# Nanobody variants against ribosome-binding factor A

The target is ribosome-binding factor A from Chloroherpeton thalassium: MSIRTERVAELIQRELSGIFEKELPRSGVLTTIVGVKITPDLSIARVYVSILGSKEMGASVMAHIQKENKHFRKLLSSKIRHQFKRMPSLEFYQDDLFDQAAHINELIRKANEASSPTPKPDDEA

The starting nanobody, numbered sequentially along its chain: QVQLQESGGGLVQPGGSLRLSCAASGFTEEPFVESWVRQAPGEGREWVSFILVNNGNPYYADSVKGRFTIARDNVKNTLYLLMDSLKSDDTAVYYCAKIYLISPLVAEMYWGQGTQVTVSS

The two are predicted to dock like this:
Amino acid sequence: MSIRTERVAELIQRELSGIFEKELPRSGVLTTIVGVKITPDLSIARVYVSILGSKEMGASVMAHIQKENKHFRKLLSSKIRHQFKRMPSLEFYQDDLFDQAAHINELIRKANEASSPTPKPDDEA
Amino acid sequence: QVQLQESGGGLVQPGGSLRLSCAASGFTEEPFVESWVRQAPGEGREWVSFILVNNGNPYYADSVKGRFTIARDNVKNTLYLLMDSLKSDDTAVYYCAKIYLISPLVAEMYWGQGTQVTVSS
């Protein structure tokens, strides 16, 4: 994998993370972008997603992402199109890493709930 | 320009030991989860071990429990996997993988390039 494709994949991952934060419904699940892989000609970006939380709500969120593929591509294009000669197509895949280890999935979910907002009086950038 | 880089893989005989390292750079926040994931030839990815960073608790797959130890050095910003009593079934590419929260709703996972571990006589 070239440095160029790695930089592009990282850019797409960051911008999609922000788009997901704004666009996905609040569902009580944590949507994790596991990784982005882009073809060498930059024509296709494969986005791997895993969802922490209830299986039923997670399946609903994943189905939503698949259905809204063109919408997400349009939003991504509005943020990064100027960095490409041609905007890549998006393919969304559900990654099964968390599903392989249901115990691990539950522990990560509980830790995320325990990390829910508390005041941070001394935390500065 | 965030980066994870594994090292410490190699060829070892059954019963041998290795220590894998993962150096992280360019990250401005602490991860939510730090982990090792492996992929054997022709197989899918498998969680080997992870740490929940907020409480430091380690977790292990049954296949490696009692033989592998995950550890984190916060000063060096380095994740380790200490592997003892290695078996041929442990042959795989081992990846450092970390999960970072963007918000309570969205997370990102970052991967290293992987380090090859080969256990053969």

All structures and changes in binding described here are computed predictions, not measurements.

## The CDR3 backbone pairing and its neighbours

Step 1 makes the binder substitutions F50->P, L52->F and A107->L, and the modelled interface deteriorates sharply. Beforehand, F50 and L52 in CDR2 cover target I104, L107 and I108, while A107 in CDR3 sits against target L30 and T32 and forms backbone hydrogen bonds with T31 and I33. The variant has no reliable pose. Leucine may crowd that pairing or proline may distort the binder, but neither is tested alone.

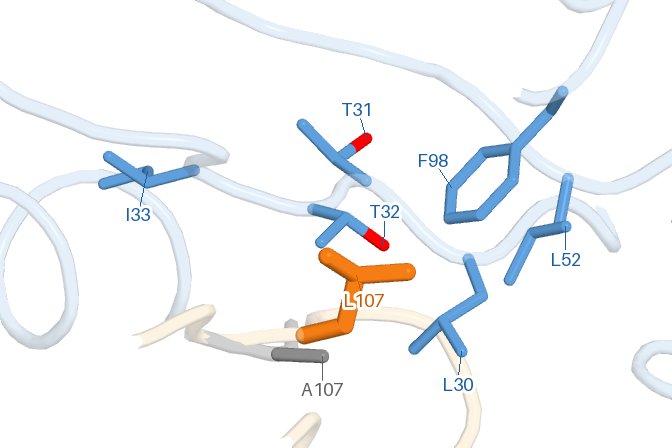
A107->L laid onto the earlier pose near target L30 to I33, with the old side chain gray, the new one orange and target residues blue. These views use one predicted model apiece and draw its polar contacts as dashes; the text counts only contacts that most of the models share.

Step 2 tries F32->Q, I102->V and A107->P on the starting design. Again the modelled interface deteriorates severely, and the binder cannot be placed with confidence. Proline lacks the amide hydrogen needed for backbone pairing, which makes it a plausible cause. However, the step also removes the F32 ring, which lies against target L30, I108, A111 and N112.

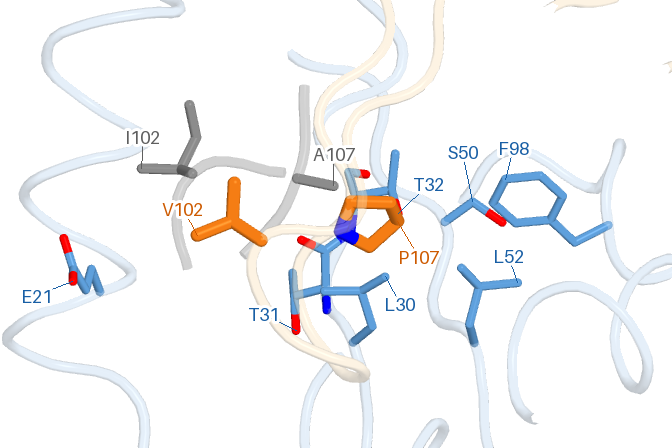
A107->P and I102->V laid onto the earlier pose, near target E21, L30, T31 and T32.

With L52->I and L105->T in step 3, the modelled interface improves. Binder I52 still touches target L107 and trades I108 for A111. T105 gives up leucine's contact with target R26 but retains the backbone bond to T31. These contacts do not clearly explain the gain. Both substitutions are carried forward in what becomes the current lead.

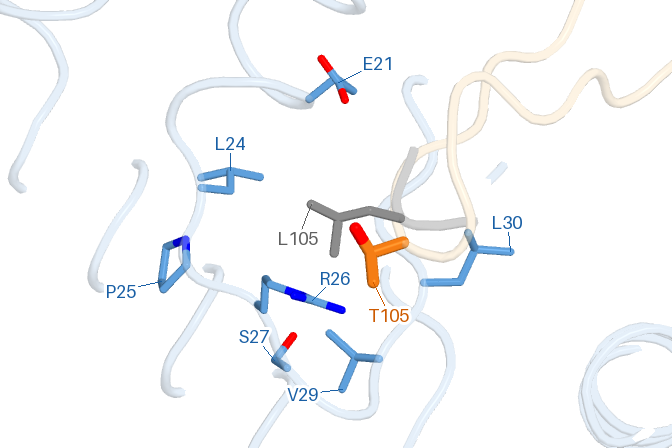
L105->T beside target E21, L24, P25 and R26.

Step 4 introduces I102->M and S103->Q, and the modelled interface deteriorates greatly. In the current lead, I102 rests on target E21, while S103 only grazes E21 and L30. Longer side chains may not fit this turn of CDR3, although the variant gives no dependable pose in which to check.

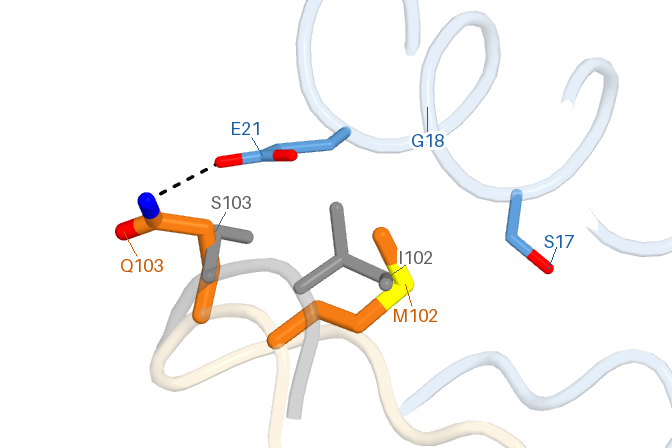
I102->M and S103->Q near target S17, G18 and E21.

Step 5 pairs S103->Y with A107->V. The modelled interface deteriorates steeply, leaving the binder's placement uncertain. Both substitutions add bulk near target L30, and valine branches right beside the paired backbone. Every replacement of A107 so far accompanies a large loss, which suggests a tight space, though each comes with other changes.

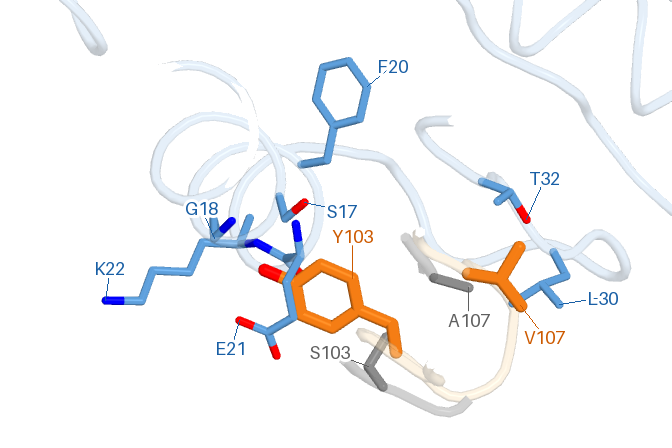
A107->V and S103->Y laid onto the earlier pose, near target F20, E21, L30 and T32.

## The target helices and the loop around R26

In step 6, F32->N, T105->H and E108->L go in together, and the modelled interface improves. Binder H105 keeps the backbone bond to target T31, adds hydrogen bonds to the backbones of E21 and L24, and nestles against those residues and R26. A polar ring seems well suited to this loop, since it can both fill space and bond to exposed backbone.

L108 exchanges glutamate's hydrogen bond to target S17 for packing against Q13, S17 and I33, whereas N32 loses nearly all of phenylalanine's helix contact. The gain therefore probably comes from position 105, 108 or both. All three substitutions enter the current lead.

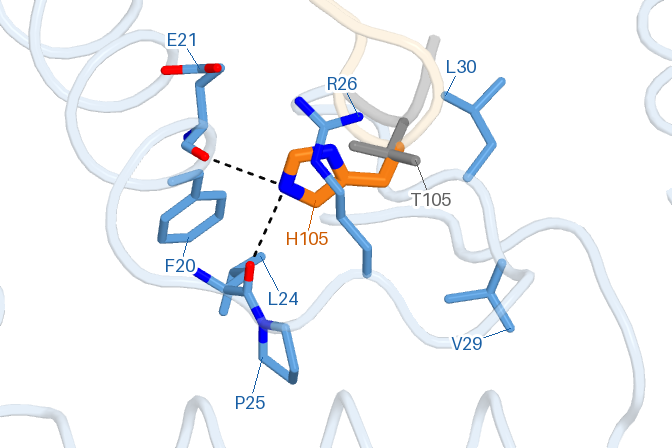
T105->H among target E21, L24, P25 and R26.

Step 7, with E29->I, N54->G and Y100->D, leaves the modelled interface essentially unchanged. Binder positions 29 and 100 have no lasting contact with the target before or after. Glycine gives up the contact of N54 with target S115, which appears to matter little. The current lead stays.

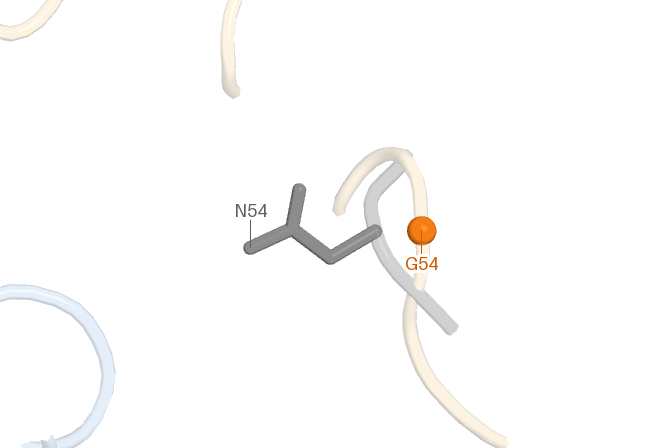
N54->G, with the old binder laid onto the new pose and no target residue near enough to draw.

Step 8 combines N32->F, N54->G and H105->G, and the modelled interface deteriorates. F32 regains target I108 and A111, but G105 holds only the backbone bond to target T31, losing histidine's contacts with E21, L24 and R26. Since N54->G is tolerated in step 7, the missing histidine is the likeliest cause.

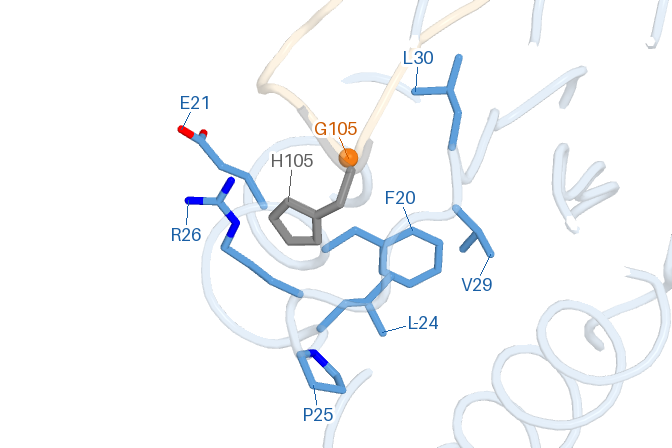
H105->G next to target E21, L24 and R26.

## The target strand and the rim of the site

After N54->L and M109->S in step 9, the modelled interface deteriorates. Serine preserves the backbone hydrogen bonds to target Q13 and I33, but does not reach T32, V34 and F98 as methionine does. Binder position 54 merely shifts from target S115 to A114. This suggests that position 109 needs a hydrophobic side chain as well as backbone pairing.

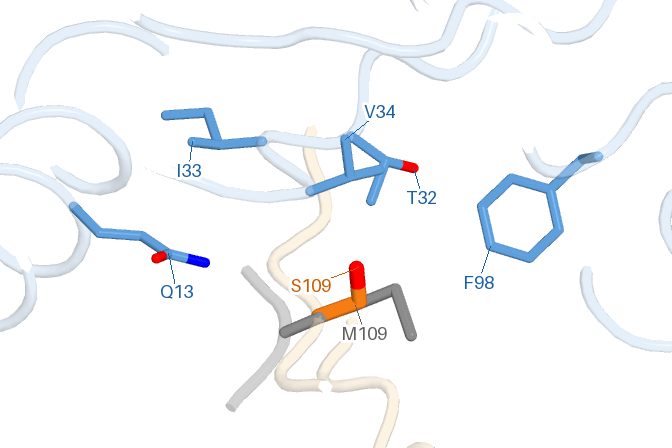
M109->S with target Q13, T32, I33, V34 and F98.

Step 10 makes V106->L and A107->G, and here too the modelled interface deteriorates. L106 meets the same target residues as valine: S17, F20 and E21. G107 keeps its backbone bonds but loses contact with target L30 and T32, and binder H105 lets go of target L24. Alanine's methyl group may fill a small space that glycine leaves empty, or the larger leucine may displace the loop.

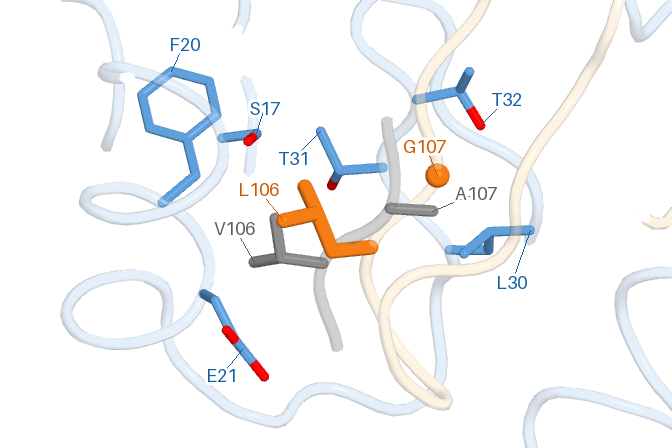
V106->L and A107->G facing target S17, F20, E21, L30 and T32.

E29->V and N54->E, in step 11, leave the modelled interface about level. Neither new side chain engages the target steadily, and losing the contact with target S115 again has no evident cost. Neither substitution is kept.

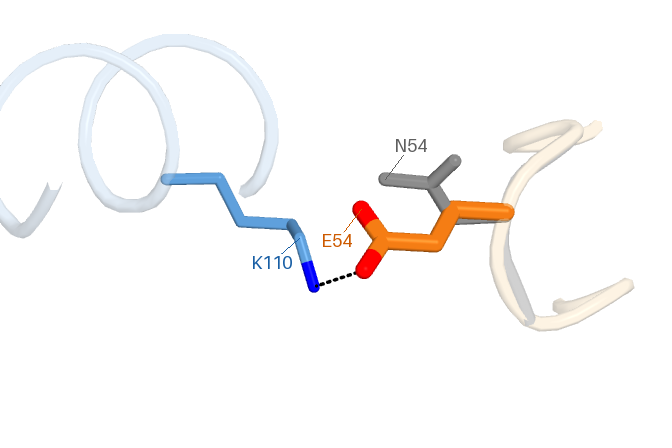
N54->E near target K110, with the old binder laid onto the new pose.

Step 12 brings E29->L and N32->F, and the modelled interface improves. Where asparagine only brushes target N112, phenylalanine lies across I108, A111 and N112, this time with binder H105 in place. Elsewhere, binder R45 gains a salt bridge to target D96. L29 makes no persistent contact, and other hydrophobic residues there come with little change, so the ring covering the helix is the more likely contributor. Both substitutions join the current lead.

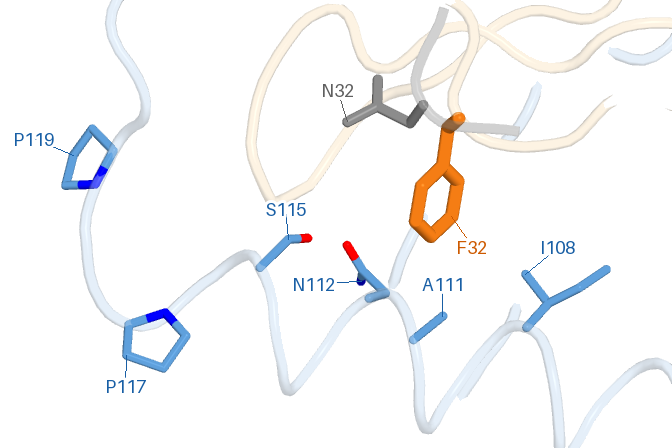
N32->F alongside target I108, A111, N112 and S115.

## CDR3 side chains facing target F20, R26 and V34

Step 13 applies I99->R, V106->I and M109->H, and the modelled interface deteriorates markedly. R99 still touches target F98 and adds a hydrogen bond to T32, while I106 adds contact with target T31. H109 keeps its backbone bonds and target V34, trading L97 for F98. Despite the added contacts, placing charged or polar groups on this hydrophobic patch may be costly. The salt bridge from binder R45 to target D96 also disappears, as does the hydrogen bond from binder H105 to target E21.

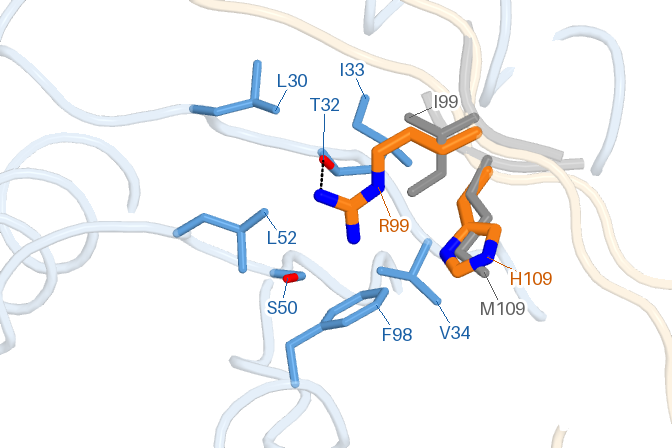
M109->H and I99->R near target T32, I33, V34 and F98.

With H105->N and M109->F in step 14, the modelled interface deteriorates heavily. N105 bonds to the backbone of target P25 in place of E21 and L24, and the ring's packing is lost. F109 still meets target V34 and L97 but loses the backbone bond to I33, and binder W111 stops packing against target V34. A rigid ring may pry at a pairing that flexible methionine accommodates, though either substitution could be responsible.

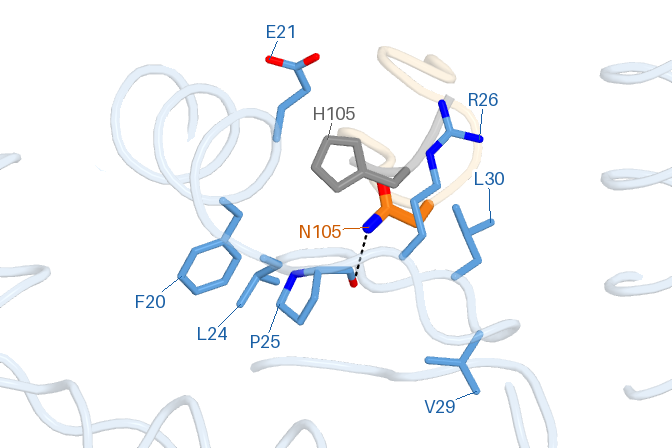
H105->N beside target E21, L24, P25 and R26.

Step 15 tests F32->I and V106->S. The modelled interface deteriorates sharply, and no trustworthy pose emerges. In the current lead, F32 covers the target helix around I108, and V106 sits against target S17, F20 and E21. Shrinking the first and making the second polar plausibly undermines two separate patches at once.

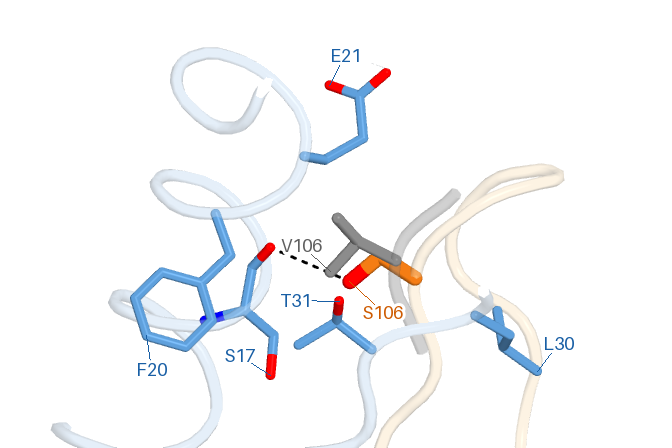
V106->S opposite target S17, F20 and E21.

In step 16, L29->Q and V106->K make the modelled interface deteriorate severely, again without a settled pose. Binder position 29 has no steady target contact and tolerates both glutamate and hydrophobic residues, so suspicion falls on lysine. Even with acidic target E21 nearby, a long, charged side chain probably fits poorly against target F20.

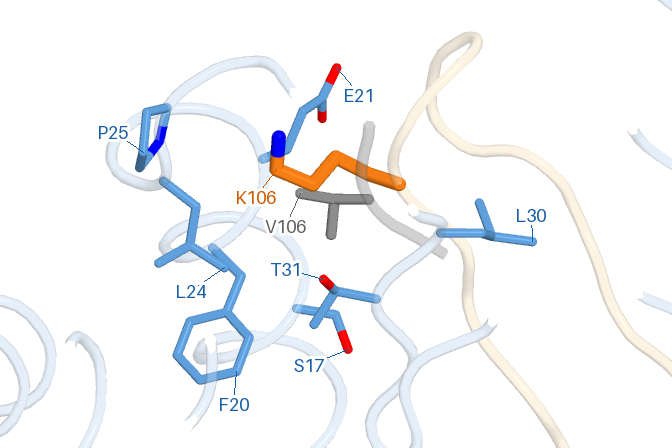
V106->K with target S17, F20, E21 and L24.

Step 17 combines F32->T, H105->G and L108->T, and the modelled interface deteriorates. T32 scarcely reaches target I108 and A111, and G105 again forfeits target E21, L24 and R26. T108 forms hydrogen bonds to target Q13 and S17, but these apparently do not make up for removing both rings.

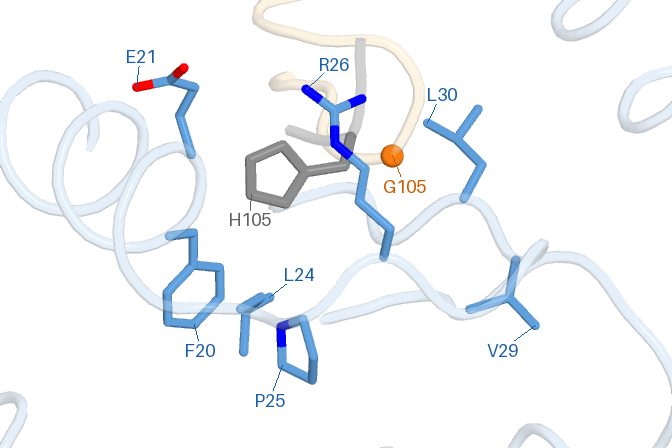
H105->G near target F20, E21, L24 and R26.

## The interface as a whole

The best design overall is the one from step 12: QVQLQESGGGLVQPGGSLRLSCAASGFTLEPFVESWVRQAPGEGREWVSFIIVNNGNPYYADSVKGRFTIARDNVKNTLYLLMDSLKSDDTAVYYCAKIYLISPHVALMYWGQGTQVTVSS

It differs from the start by E29->L, L52->I, L105->H and E108->L. Its modelled interface is greatly improved and is predicted with confidence.

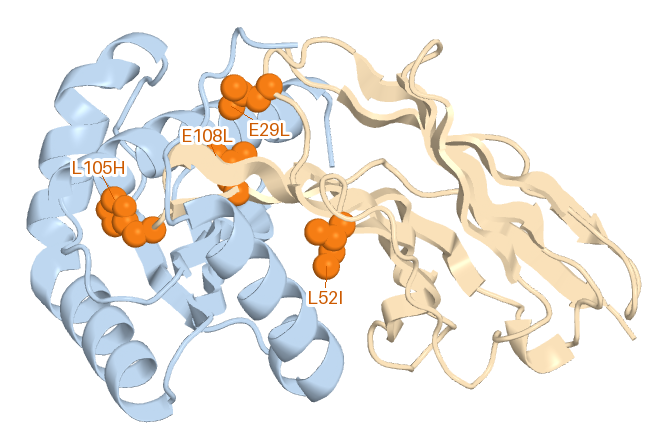
The final complex, with the target pale blue, the binder pale orange and side chains that differ from the start as orange spheres.

The predictions favor a CDR3 whose backbone at positions 105, 107 and 109 pairs with target T31 and I33. Along this stretch they prefer histidine at 105 for the target's E21 to R26 segment, compact valine at 106 against target F20, alanine at 107, and flexible, hydrophobic methionine at 109 over target V34 and L97. Leucine at binder 108 and isoleucine at 52 belong to improved variants, but their separate contributions are unknown. Every step changes several residues, so all of these preferences are inferences.

The target's surface from L97 to N112 is predicted to favor hydrophobic cover, supplied by the aromatic ring of binder F32 together with W47, F50, I52, Y59 and I99. Binder R45 adds salt bridges to target D95 and D96, and binder W111 holds target V34. Binder positions 29 and 54 appear the freest to vary.

The predictions argue against bulk, proline or glycine at binder 107, polar or charged residues at 106 and 109, a rigid ring at 109, arginine at 99, large residues at 103, and giving up the histidine at 105.